Designing a nanobody against a helical site on a rhodanese-like domain-containing protein

The helical site on this rhodanese-like domain-containing protein mixes nonpolar side chains with charged ones. A binder must cover the nonpolar surface while supplying partners for any polar groups it separates from water. Here, substitutions were tried in a nanobody (VHH), each variant being built on the best design so far and compared with it. All structures and binding outcomes were computed by a model, and none was measured experimentally.

Target sequence: MSAARAHELVESGSAWLLDVREGYEWEAGHAPAAHHIPLSEIEARQHELPEAEQILVICHTGARSRMVTGALNRADYPAANVAGGMDAWEASGAPVARSDGSPGAVV

Starting nanobody sequence: QVQLVESGGGSVQAGGSLRLSCAASGTIDSINTLGWFRQAPGKEREGVAALSTLTGNTYYADSVKGRFTVSLDNAKNTVYLQMNSLKPEDTALYYCAATTLLLDGVSPEGDYDYWGQGTQVTVSA

In silico complex, binder last:
Amino acid sequence: MSAARAHELVESGSAWLLDVREGYEWEAGHAPAAHHIPLSEIEARQHELPEAEQILVICHTGARSRMVTGALNRADYPAANVAGGMDAWEASGAPVARSDGSPGAVV
Amino acid sequence: QVQLVESGGGSVQAGGSLRLSCAASGTIDSINTLGWFRQAPGKEREGVAALSTLTGNTYYADSVKGRFTVSLDNAKNTVYLQMNSLKPEDTALYYCAATTLLLDGVSPEGDYDYWGQGTQVTVSA
């Protein structure tokens, strides 16, 4: 789905946003409402995922998040990929911040 | 549907090595986790190793850690179990298995949907 649609769903509480980027990417700037689980940790941290809520998966450009989306759907989680990733998220005017709330950057 | 065919079993002296192969075919893009199991005579089938097709993460039963290595060749759709420093207690029928679940460890056989026929490994004292 588009970043603009993903932002709308997240803001309305209709979807759960998962950021699968590396720690340094997350620390530089992320969606404030996102939950962070790096791709390599998905199996170990699967208990943090909602069971029935729609999961929107985001990475930098959409490639890593498409892989995670596929794996989650195979395991019966309702997941959708955010096309264009954090690049498209930022371009749509959606918020990008650091964990302390200060302005962030997509890296 | 997924088909799994094991090979590479045989007899070896204690301390020796064997490599098992498992050729996967069919709808293999639907698989999140590949596993190896074994069943010794008179025992229940137990998990030995697992590998995530998403992350490449590998997991091992305590009894084989440091001696066994699971790996995947994506080009050949073949998973391997390299078994080093073999012991008589490793004697068992070894099975390849696959599941759509995302597993974070070696799991019970009930989590796996697809099974091979097994290949015998016999380790002499």

Residues are numbered sequentially along each chain, without an antibody numbering scheme. In the starting model, the nanobody's N32 in CDR1 hydrogen-bonded to target R74 and the A71 backbone. In CDR2, S52, T55 and N57 all hydrogen-bonded to target E43, while L54 lay against target M67 and A71. In CDR3, L102 rested on target E43, A71 and A75, and D104 on E43 and A44. All substitutions below are in the nanobody.

1. T55D was predicted to weaken binding greatly. The CDR2 threonine had touched target L39, S40 and E43 and hydrogen-bonded to E43, but the variant could not be placed reliably. Aspartate probably introduced repulsion by setting one carboxylate beside another.

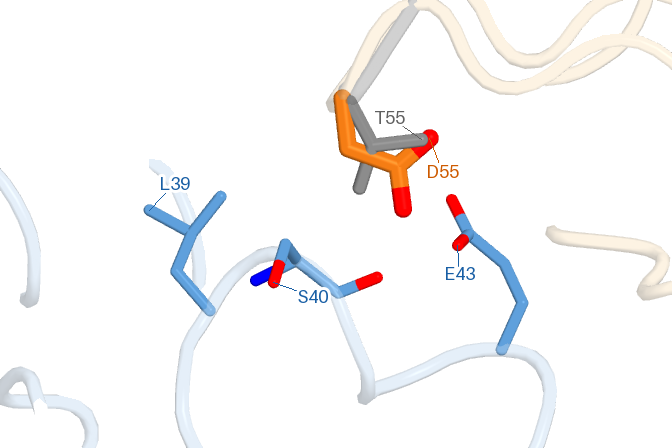
T55D is overlaid on the earlier pose near target L39, S40 and E43, with the old side chain gray, the new one orange and target residues blue. In every panel, a dashed line is a polar contact in that particular model; the text follows the consensus of the predictions, so the two can differ.

2. N57S/L102G was a much poorer predicted binder. N57 had bridged the target's S40 backbone and E43, and L102 had covered nonpolar surface. No dependable pose emerged. Serine has less reach and glycine has no side chain, so either change could have removed support.

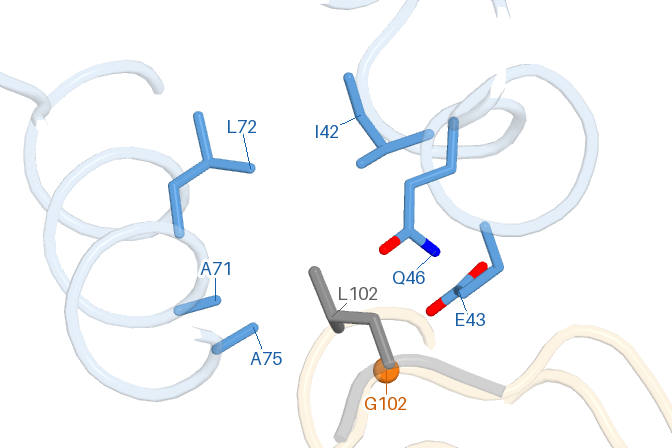
L102G is overlaid on the earlier pose beside target I42, E43, Q46, A71, L72 and A75.

3. N32D/D104N was far inferior by the score. D32 formed a salt bridge with target R74 but lost the hydrogen bond to the A71 backbone, as expected if its carbonyl needed a donor. N104 kept the aspartate's contacts. Despite gains elsewhere, L54 left target A71 and L102 left A75. Neither substitution could be blamed alone.

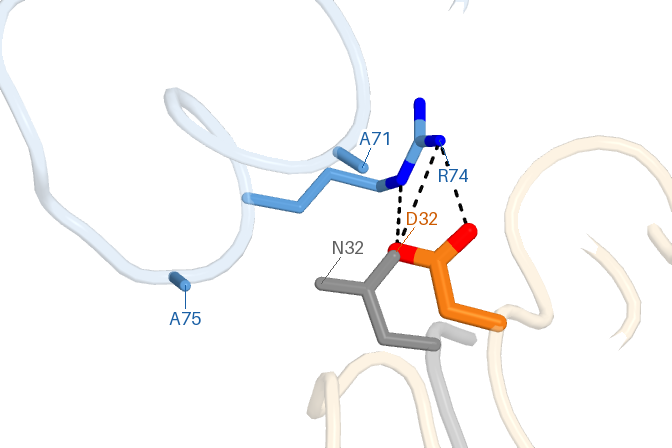
N32D is shown with target A71, R74 and A75.

4. L102F sharply weakened predicted binding. Phenylalanine kept the leucine's backbone hydrogen bond to target Q46 and its contact with E43, but exchanged A71 and A75 for I42. T55 also lost touch with target S40. The flat ring apparently fitted this surface less well than a branched aliphatic chain.

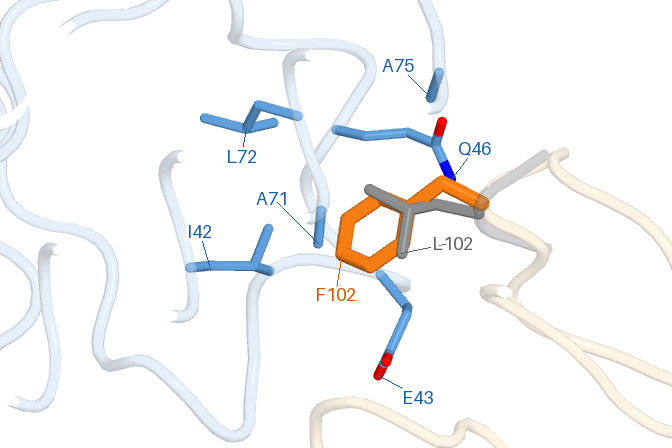
L102F appears among target I42, E43, Q46, A71, L72 and A75.

5. L102Y/L103T gave a far poorer predicted binder, with no trustworthy pose. Tyrosine brought another ring to the leucine's place over target A71 and A75, whereas L103 had only grazed E43. Position 102 was thus the likelier cause, though it was not isolated.

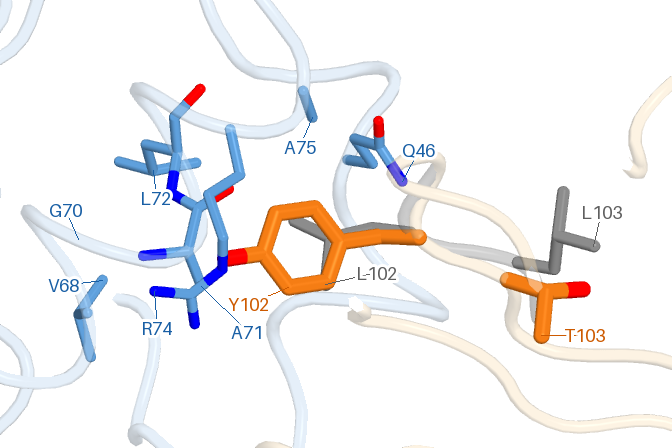
L102Y/L103T is overlaid on the earlier pose near target Q46, V68, G70, A71, L72, R74 and A75.

6. S52N was predicted to weaken binding substantially. The serine had hydrogen-bonded to target E43, while asparagine merely lay against it. An amide can donate hydrogen bonds, but this longer side chain probably could not present its donor at a suitable distance and angle.

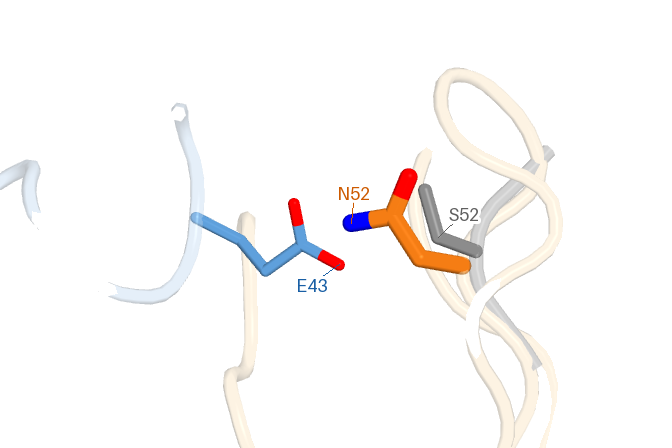
S52N is shown beside target E43.

7. By the score, S30T/L102F was much inferior. Position 30 only brushed target R74 with either residue. F102 now touched target I42, E43, Q46, A71 and L72, yet the L102–A75 and T55–S40 contacts were again lost. Broader contact did not rescue the phenylalanine.

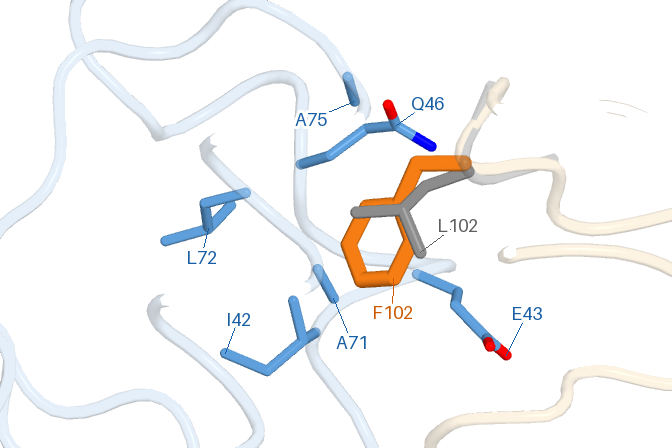
L102F is drawn with target I42, E43, Q46, A71, L72 and A75.

8. S30M/T55L was a poorer predicted binder. M30 remained marginal to target R74. L55 still touched target L39 and S40 but had no hydroxyl to offer E43. Although L54 gained target L39, N57 lost its bond to the S40 backbone and L102 left A71 and A75. The bulkier residue at 55 may have displaced its neighbors.

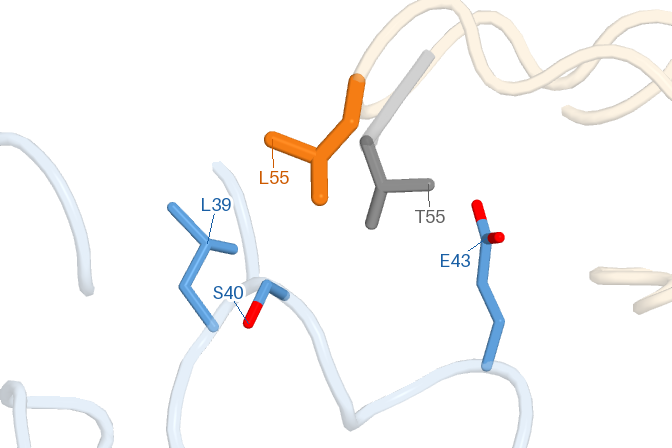
T55L is shown against target L39, S40 and E43.

9. N32T/L102W was predicted to weaken binding severely, and its placement was uncertain. Threonine shortened the side chain that had bonded to target A71 and R74, while tryptophan added considerable bulk at 102. Either could have disrupted the fit.

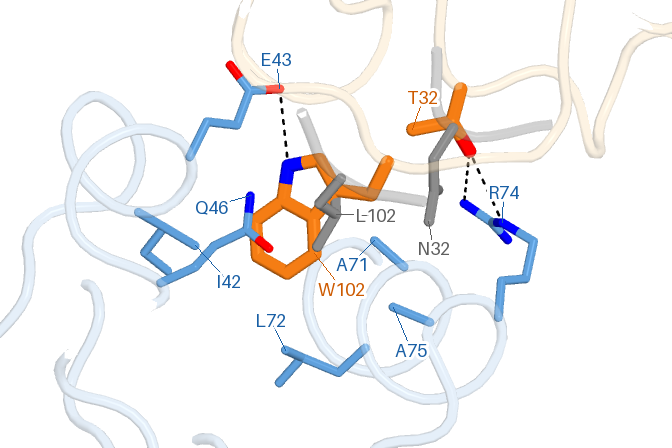
L102W/N32T appears with target I42, E43, Q46, A71, L72, R74 and A75.

10. L54I proved far inferior by the score. Leucine had touched both target M67 and A71, but isoleucine retained only A71. The two are equally large and similarly hydrophobic, which suggested that shape mattered: branching nearer the backbone may have kept isoleucine from reaching M67.

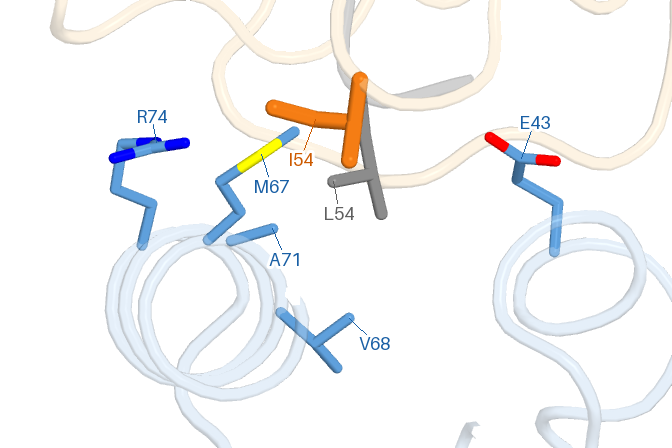
L54I is shown near target E43, M67, V68, A71 and R74.

11. S52N/L54R was a much poorer predicted binder and yielded no reliable pose. It repeated the unfavorable asparagine beside target E43 and put a charge where leucine had covered M67 and A71. Since S52N was costly alone, the arginine's share remained unknown.

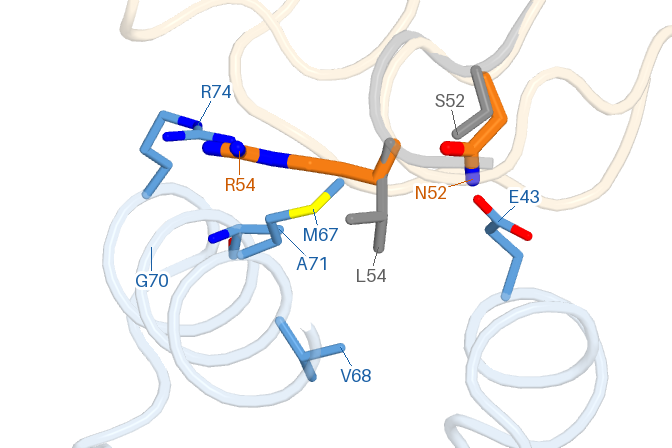
L54R/S52N is overlaid on the earlier pose near target E43, M67, V68, G70, A71 and R74.

12. T55S was predicted to strengthen binding and was carried forward. Serine kept the hydrogen bond to target E43 while giving up the threonine's packing. Meanwhile S52 settled against E43, and L54 gained target L39 and I42. Removing a methyl group may have let CDR2 sit closer without sacrificing the hydroxyl.

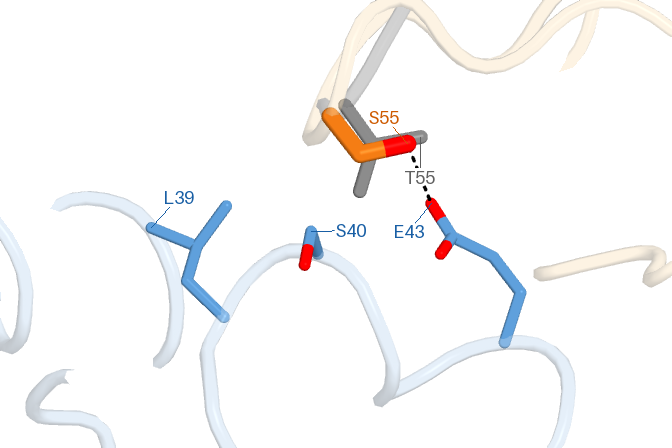
T55S is drawn beside target L39, S40 and E43.

13. S52N/L103S was far inferior by the score to the T55S design. Asparagine again lost the hydrogen bond to target E43, while position 103 stayed peripheral. L102 also left target A71. A new bond from the nanobody's Y59 to E43 and a contact from S55 to target S40 evidently did not compensate.

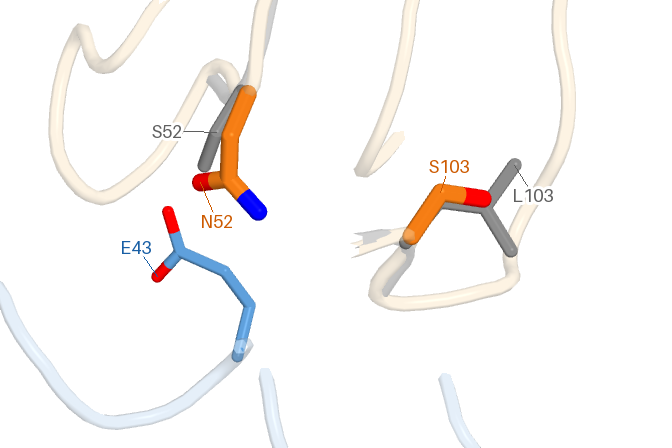
S52N/L103S is shown with target E43.

14. T100P/D111K was a better predicted binder, and both substitutions joined T55S in the best design so far. Like threonine, P100 scarcely reached target R74 and A75, and position 111 made no lasting contact before or after. The contacts therefore did not explain the gain. Proline may have stiffened CDR3, or the charge reversal may have helped at a distance.

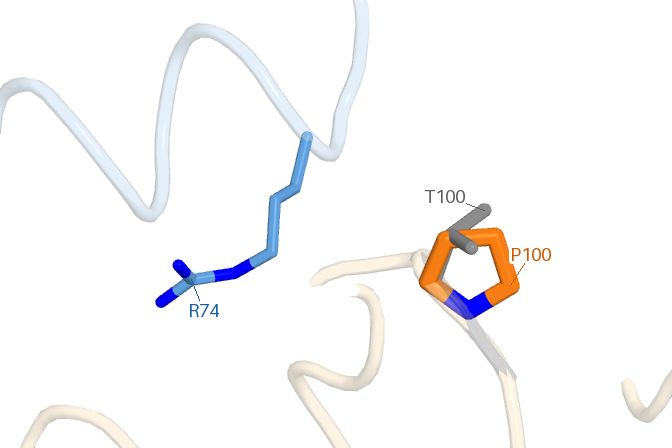
T100P appears near target R74.

15. S52T/S55G was predicted to weaken binding greatly. T52 preserved the serine's packing and hydrogen bond with target E43, but G55 lost its bond and only skimmed L39 and E43. The missing hydroxyl at 55 was the more visible defect, although the two changes were not separated.

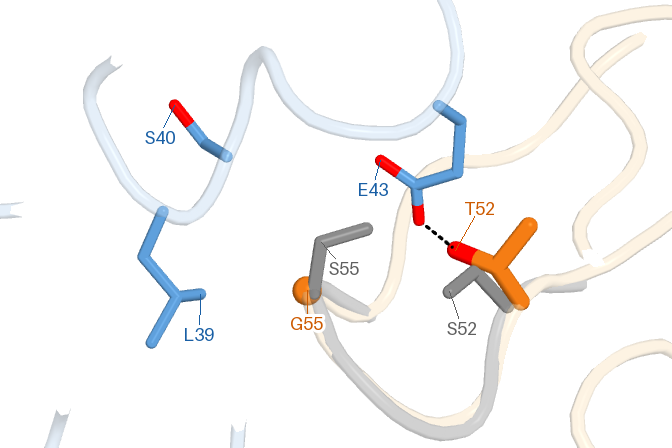
S52T/S55G is shown with target L39, S40 and E43.

16. P100V/L103G was much inferior by the score. Both CDR3 positions remained at the fringe of the interface, yet L102 lost target A71 and D104 lost A44. Removing proline and adding glycine may have loosened the loop that positioned those residues.

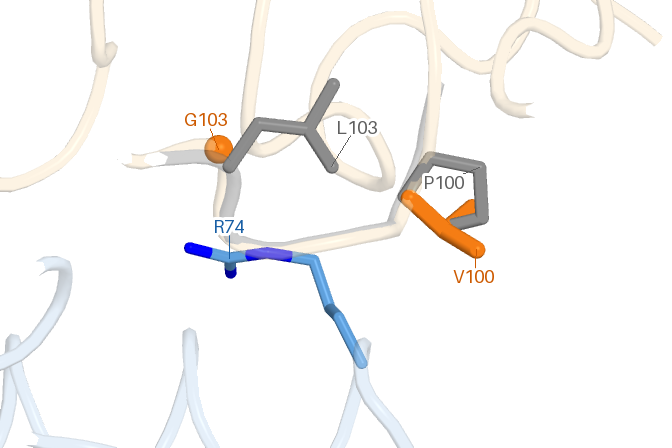
P100V/L103G is drawn near target R74.

17. I31M/L102R made a far poorer predicted binder, without a credible pose. I31 in CDR1 had made only glancing contact with target R74, whereas L102 had covered A71 and A75. A long, charged arginine probably suited that nonpolar patch badly, though its effect was not isolated.

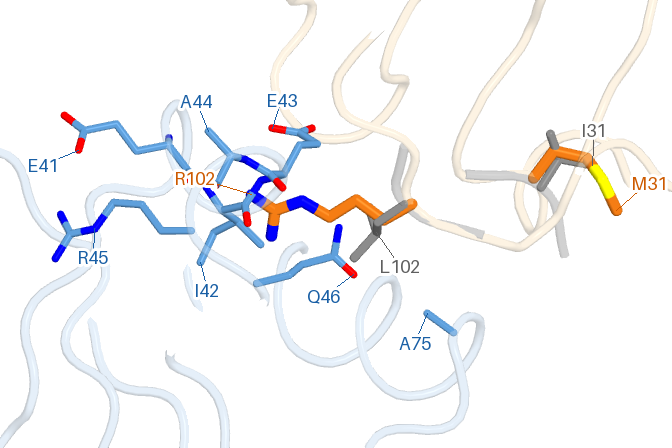
L102R/I31M is overlaid on the earlier pose near target E41, I42, E43, A44, R45, Q46 and A75.

The best design overall was T55S/T100P/D111K, a far better predicted binder than the starting nanobody, with a confidently modelled interface.

Final nanobody sequence: QVQLVESGGGSVQAGGSLRLSCAASGTIDSINTLGWFRQAPGKEREGVAALSTLSGNTYYADSVKGRFTVSLDNAKNTVYLQMNSLKPEDTALYYCAATPLLLDGVSPEGKYDYWGQGTQVTVSA

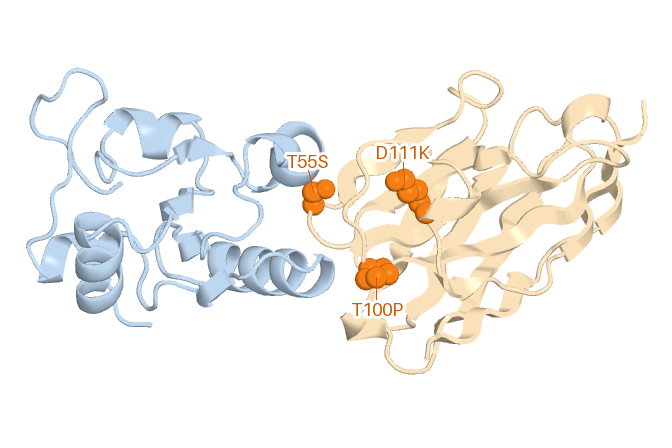
The whole final complex is shown with the target pale blue, the nanobody pale orange and the side chains that differ from the start as orange spheres.

For this target, the predictions favored surrounding its E43 with neutral hydrogen-bond donors: small serines at nanobody positions 52 and 55, and N57, which also bonded to the target's S40 backbone. Two leucines supplied the nonpolar contact. In the final model, L54 covered target L39, I42, M67, V68 and A71, while L102 covered A71 and A75 and bonded through its backbone to Q46. The amide of N32 engaged target A71 and R74, and D104 rested on E43 and A44. P100 and K111 were favored as a pair, despite little direct contact.

The predictions disfavored aspartate at 55, asparagine at 52, isoleucine at 54 and phenylalanine at 102. More tentatively, because other changes accompanied them, they argued against losing the hydroxyl at 55, altering N32 or N57, replacing L102 with other residues, or making CDR3 more flexible.